Side-chain changes in a minibinder against a bacterial MIP18 family-like domain-containing protein

Target sequence: MITEDMVRAALKNVVDPEIGLDVVNLGLVYRIDILDGGKTVDIDMTLTTPACPAGPQILEQARREVMALKEVYKELENVKINLVWTPFWNPSMMSEEAREELGFF

Starting binder, 86 residues: SHFELRTGGKSRLSEREAGAIFREFIAFLEREAEERGASEAELRRYFRDFMARLRRYVPPSEWRRLERAFRIRHRLFLIEVRRARQ

Co-folded model of the target and the binder:
Amino acid sequence: MITEDMVRAALKNVVDPEIGLDVVNLGLVYRIDILDGGKTVDIDMTLTTPACPAGPQILEQARREVMALKEVYKELENVKINLVWTPFWNPSMMSEEAREELGFF
Amino acid sequence: SHFELRTGGKSRLSEREAGAIFREFIAFLEREAEERGASEAELRRYFRDFMARLRRYVPPSEWRRLERAFRIRHRLFLIEVRRARQ
């Protein structure tokens, strides 16, 4: 069955092109729900700013990367990406791994 | 306006030393953005010039990782500048 960890792994392929860091390490993924026995994956995501010009591209890529898991998890039928603005993103939301790699000691 | 790359006379810098200098450079960029109203083009030029100078003190085997990290931190800085100006 598809799991949240596998969805996060797929989302690590989605890079914010203005920053060069993936959406998971950047802290843009707020919620992942696996519904209906794995048939639906429902995701809350945000962007670094409402004016992000790459926003539509990031969200569509996120949907595609998660839907690609259907190749292995045949129960997957639907992926929904919800753009949310609460809370607004800030740099403190980046993963500990990313902060250490970038030298935020 | 000018950022002075202070190496203490060393021909090579450790990763930690380069990180400390980069933090000073970011503080310089903050002052240029806040106090002088520097454009994004100027802030990018400052970064490009800083990185070109810094490269001479970092072994080639370490440069790719360090450059990537500093470039990402600079991009995050530019996002914060845009937010403050909107």

The site on the MIP18 family-like protein brought together loops around Ile19, Thr48, Trp89 and Met94 and a helical stretch bearing Glu101 and Leu102. The binder met it mainly with its third helix. Binder Ala69, Ile72 and Arg73 lay against target Leu102, while binder Arg75, Leu76 and Ile79 gathered around target Ile19. At one end, binder Arg68 formed a salt bridge with target Glu101, and at the other, binder Arg83 hydrogen-bonded to the target backbone at Thr48 and Trp89. All structures and binding outcomes here were computed, not measured.

Each change is to a binder residue, and each variant was compared with the baseline, the best design up to that point.

R75H weakened predicted affinity for the target. Binder Arg75 had rested against target Ile19 and hydrogen-bonded to its backbone. Histidine is shorter and mostly uncharged, so it may have been unable to do both jobs, though the variant could not be placed reliably enough to tell.

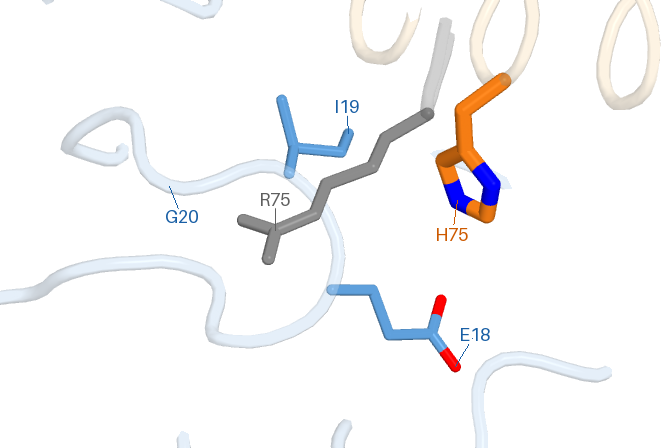
R75H beside target Glu18, Ile19 and Gly20, with the old side chain in gray, the new one in orange and target residues in blue. Each close-up shows one of several predicted models, with close polar atoms joined by dashes; some don't hold up in repeat predictions, and the text doesn't count them.

Modelled binding moved downward after I72V. Binder Ile72 had made hydrophobic contact with target Leu102, and with valine the binding geometry became uncertain. Valine keeps the branched shape but is one carbon smaller, which suggests that this position needed the full reach of isoleucine.

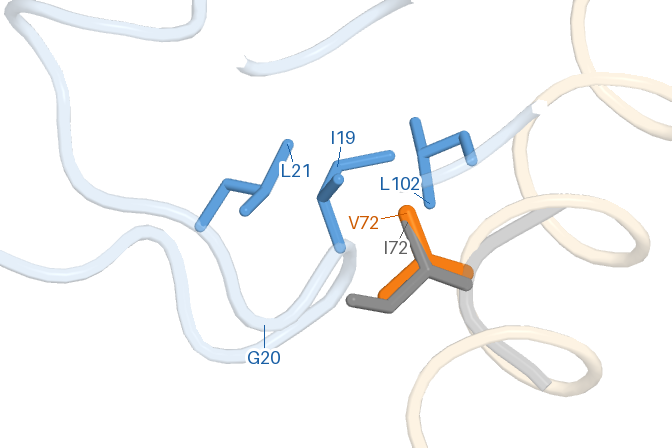
I72V with target Ile19, Gly20, Leu21 and Leu102.

Carrying I72V/Q86E, the predicted complex appeared less stable than the baseline. Gln86, the binder's last residue, had only grazed target Thr49 and Ala51, and no dependable arrangement emerged for the variant. Since I72V had already been unfavorable alone, the result said little about the glutamate except that it did not rescue the valine.

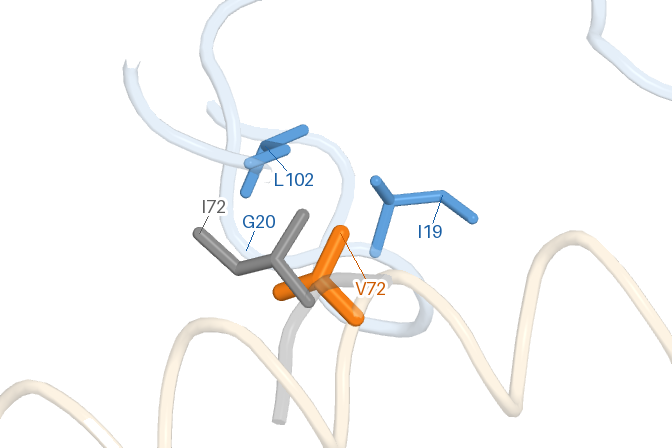
The I72V change of this pair, with target Ile19, Gly20 and Leu102.

R75Y/L76N lowered the computed affinity. Both original binder residues had touched target Ile19, and Leu76 had also reached target Met94. The new contacts could not be established. A polar amide is a poor match for those hydrophobic partners, and tyrosine lacks arginine's flexible hydrogen-bonding tip, so either change could have contributed.

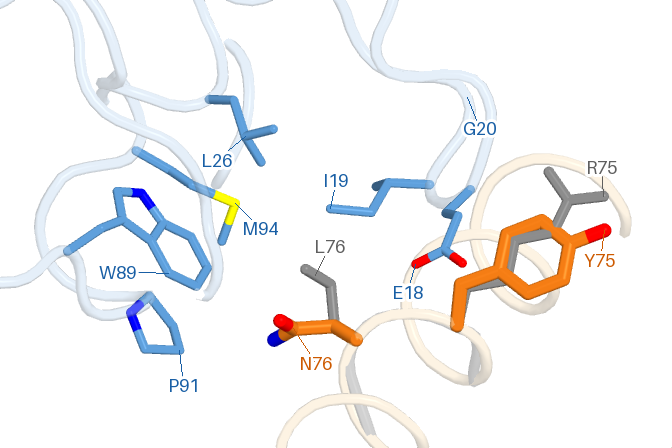
R75Y/L76N laid onto the baseline's pose, near target Ile19, Trp89 and Met94.

With L76R, predicted binding fell below the baseline. This replaced the binder leucine lying against target Ile19 and Met94 with a long, charged side chain, and the model no longer settled on a clear placement. The likely cost was taking a charge out of water and into hydrophobic surroundings. The starting design remained the baseline.

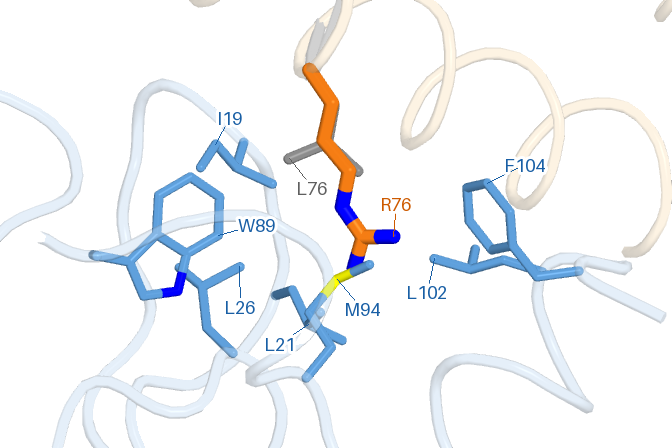
L76R laid onto the baseline's pose, among target Ile19, Leu26, Met94 and Phe104.

The modelled complex carrying I79V/E80L appeared far more stable than the baseline. Binder Val79 kept the contact with target Ile19, and binder Leu80 sat against target Pro91, which the glutamate had hardly reached. Binder Arg83 gained contact with target Thr49, while binder Arg75 lost its hydrogen bond to the target backbone. Leucine plausibly suited the nonpolar proline ring better than a carboxylate did, but neither change was tested alone. Both were carried forward.

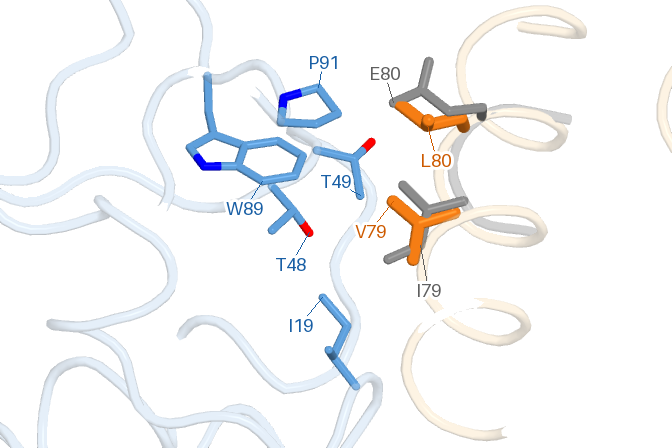
I79V/E80L with target Ile19, Thr48, Thr49, Trp89 and Pro91.

R23Y sharply weakened predicted affinity. Arg23, on the binder's first helix, had lain against target Phe105, and the tyrosine variant gave no trustworthy docked structure. Arginine can lay its flat, positively charged end against an aromatic ring, and a stiffer, neutral tyrosine may not have reproduced that fit.

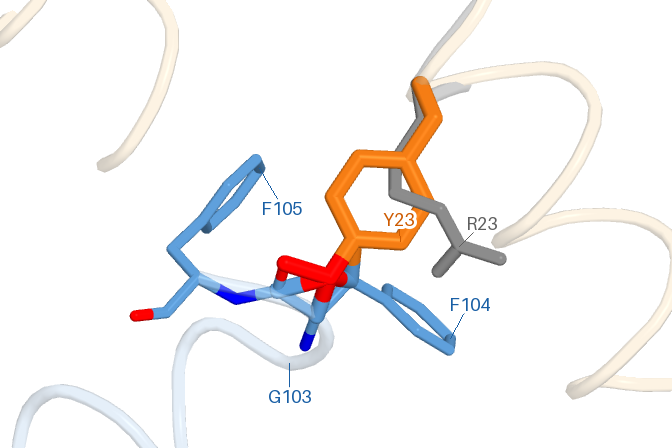
R23Y beside target Gly103, Phe104 and Phe105.

According to the model, binding moved upward after L76I. Binder Ile76 retained the contacts with target Ile19 and Met94 and added target Phe104. Nearby, binder Val79 picked up target Thr49, while binder Ala69 lost target Leu102. The two side chains are equal in size and both hydrophobic, so the gain probably came from shape, with isoleucine branching closer to the backbone. The change joined the baseline.

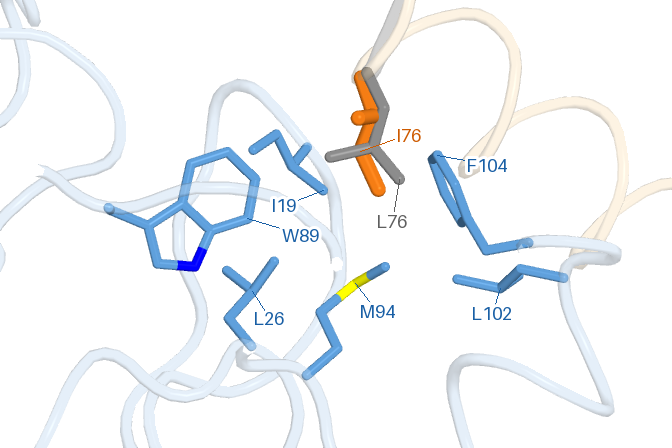
L76I among target Ile19, Met94, Leu102 and Phe104.

With G19R, the computed complex looked more stable than the baseline. Gly19, on the binder's first helix, had made no lasting contact with the target. Arginine reached target Glu101, forming a salt bridge with its side chain and a hydrogen bond to its backbone. Binder Arg65 also gained a salt bridge to that glutamate and binder Ala69 came against it, although binder Arg82 lost a salt bridge with target Glu18. A long, positive side chain seemed well matched to this acidic edge, and the change was kept.

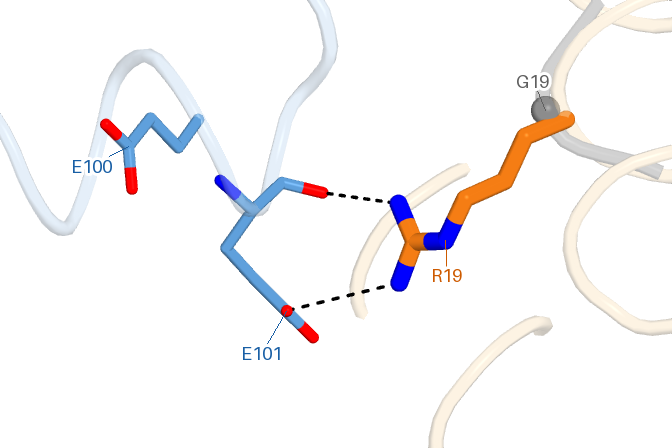
G19R with target Glu100 and Glu101.

R68L/I76F greatly reduced the expected affinity. In this baseline, binder Arg68 hydrogen-bonded to the backbone of target Gly20, which a leucine side chain cannot do. Phenylalanine may also have been too bulky for the space binder Ile76 occupied among target Ile19, Met94 and Phe104. The variant's position on the target was unresolved, and the two effects could not be separated.

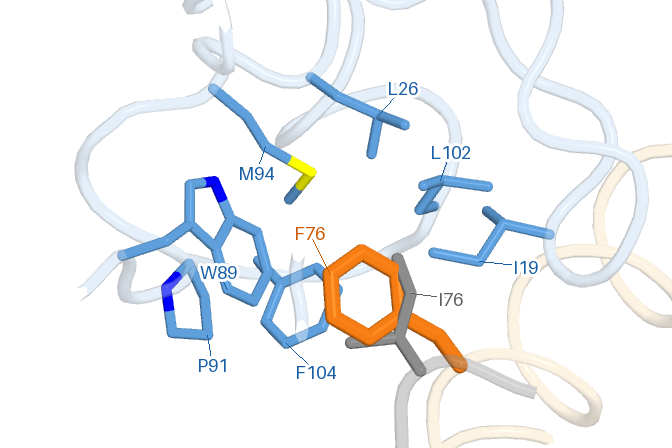
The I76F change of this pair, among target Ile19, Trp89, Met94 and Phe104.

Predicted binding went down after I76L/R83Q. Binder Gln83 kept the backbone hydrogen bond to target Thr48, but lacked arginine's bond to target Trp89 and its contact with target Thr49. Binder Val79 also came away from that threonine. Binder Leu76 touched the same target residues as isoleucine, Phe104 included, so that contact alone did not explain the earlier preference for isoleucine. Both the return to leucine and the shorter reach of glutamine may have mattered.

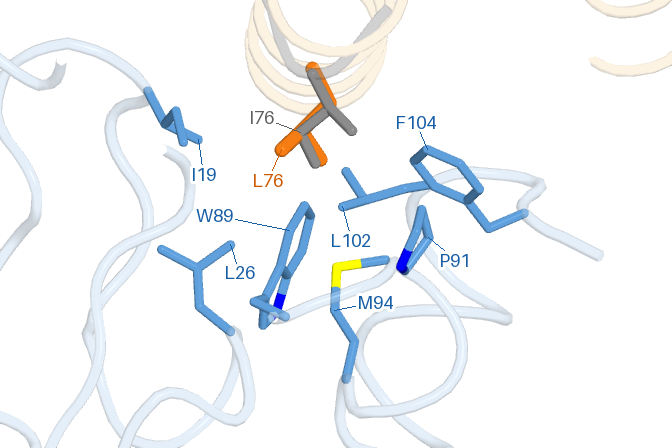
The I76L change of this pair, among target Ile19, Met94 and Phe104.

Carrying R68Y/R75K, the modelled complex appeared much less stable than the baseline. Binder Tyr68 preserved the hydrogen bond to the backbone of target Gly20. Binder Lys75 still lay against target Ile19 but lacked the backbone hydrogen bond, which Arg75 had regained in this baseline. That hinted that positive charge alone was insufficient at position 75, although a cost from the tyrosine could not be excluded.

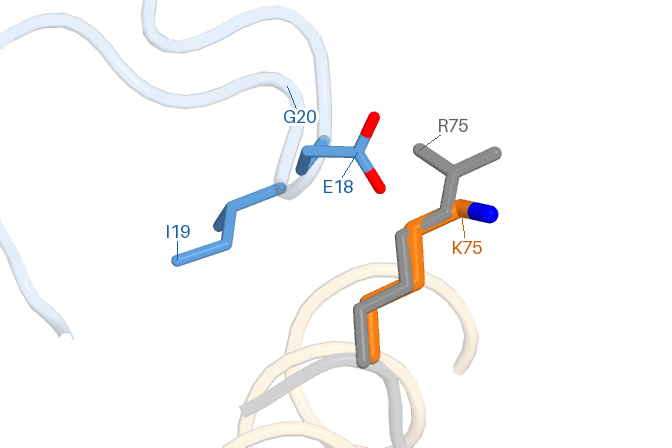
The R75K change of this pair, beside target Glu18, Ile19 and Gly20.

R75Y on its own caused a large loss of predicted affinity. The binder's tyrosine lay against target Glu18 and Ile19 without making arginine's backbone hydrogen bond. Binder Ile72 also lost contact with target Gly20, and binder Ile76 with target Met94. The ring therefore seemed both to remove a polar anchor and to disturb the seating of its neighbors.

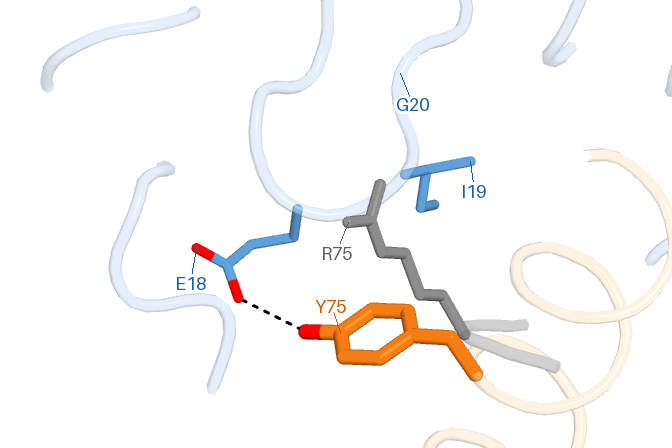
R75Y beside target Glu18, Ile19 and Gly20.

After R65D/L80F, computed binding dropped relative to the baseline. Binder Asp65 gave up the salt bridge to target Glu101 and left a like charge in marginal contact with it. Binder Phe80 kept target Pro91 and added target Trp89. The charge reversal was a plausible cause of the drop, but the pairing left open whether phenylalanine itself helped or hurt.

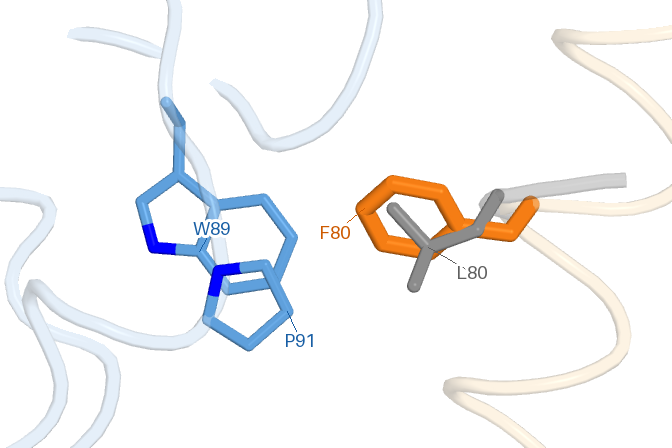
The L80F change of this pair, with target Trp89 and Pro91.

With Y46L/H74F, the predicted complex appeared about as stable as the baseline. Neither position 46, on the binder's second helix, nor position 74, on its third, made persistent contact with the target before or after. That was consistent with the neutral outcome, and the changes were not carried forward.

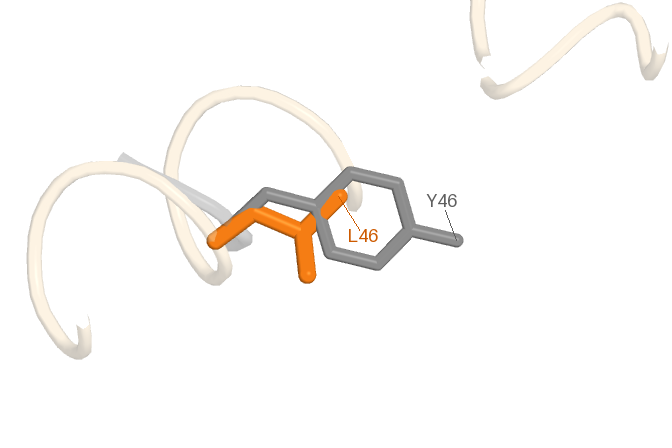
The Y46L change of this pair, with no target residue near enough to be drawn.

I72Q/R75F severely weakened modelled affinity. Binder Ile72 had been nestled against target Ile19, Gly20 and Leu102, a largely nonpolar patch that glutamine would be expected to suit poorly. Phenylalanine at binder position 75 had no side-chain donor for the backbone of target Ile19. No reliable bound structure was obtained, so the share of each change remained unknown.

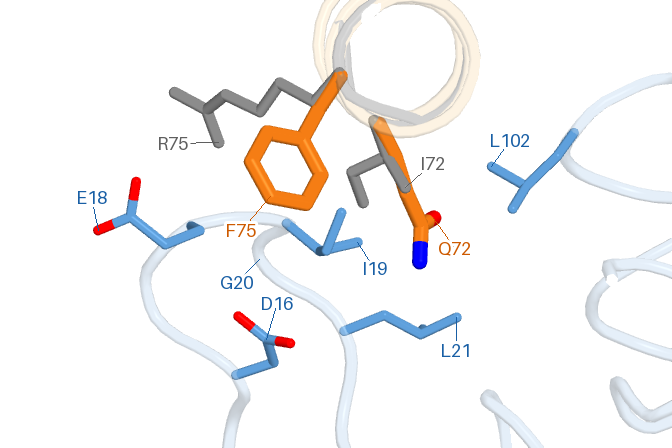
I72Q/R75F laid onto the baseline's pose, near target Glu18, Ile19, Gly20 and Leu102.

The best design overall carried G19R/L76I/I79V/E80L. It was predicted to bind far better than the starting design, and its interface was modelled with confidence.

Final binder sequence: SHFELRTGGKSRLSEREARAIFREFIAFLEREAEERGASEAELRRYFRDFMARLRRYVPPSEWRRLERAFRIRHRIFLVLVRRARQ

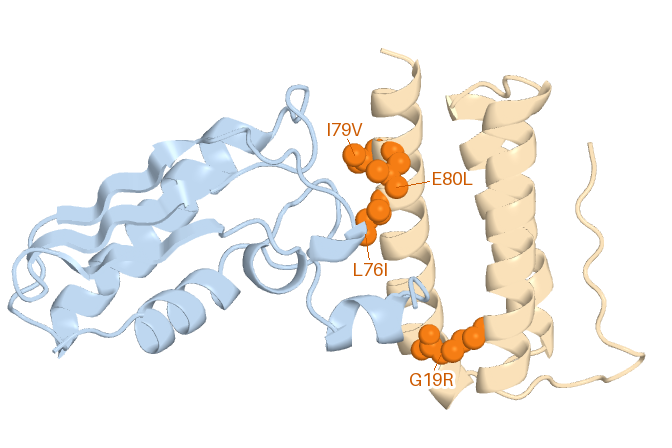
The whole final complex, with the target in pale blue, the binder in pale orange and the side chains that differ from the start as orange spheres.

The predictions favored a hydrophobic strip of closely fitted aliphatic side chains along the binder's third helix. Binder Ile72 met target Ile19, Gly20 and Leu102, and binder Ile76 sat among target Ile19, Met94 and Phe104, where it was preferred to leucine. Binder Val79 and Leu80, favored as a pair, continued the strip, with the valine finally resting against target Thr48 and Thr49 and the leucine against target Pro91.

Around that strip, the predictions favored arginines, which offer reach, hydrogen-bond donors and charge together. Binder Arg75 bonded to the backbone of target Ile19, binder Arg19 paired with target Glu101, and binder Arg23 lay against target Phe105, each supported by a single-change variant. Binder Arg65 at target Glu101, binder Arg68 at target Gly20, and binder Arg83 at target Thr48 and Trp89 also looked worth keeping, though they were only replaced alongside other changes.

The predictions went against shortening binder Ile72, putting arginine at position 76, or exchanging Arg23 or Arg75 for the ring-bearing side chains tried. Less certainly, because the evidence came from paired changes, they disfavored polar amides at binder positions 72 and 76, a bulky ring at 76, lysine at 75, glutamine at 83, and an acidic side chain facing target Glu101.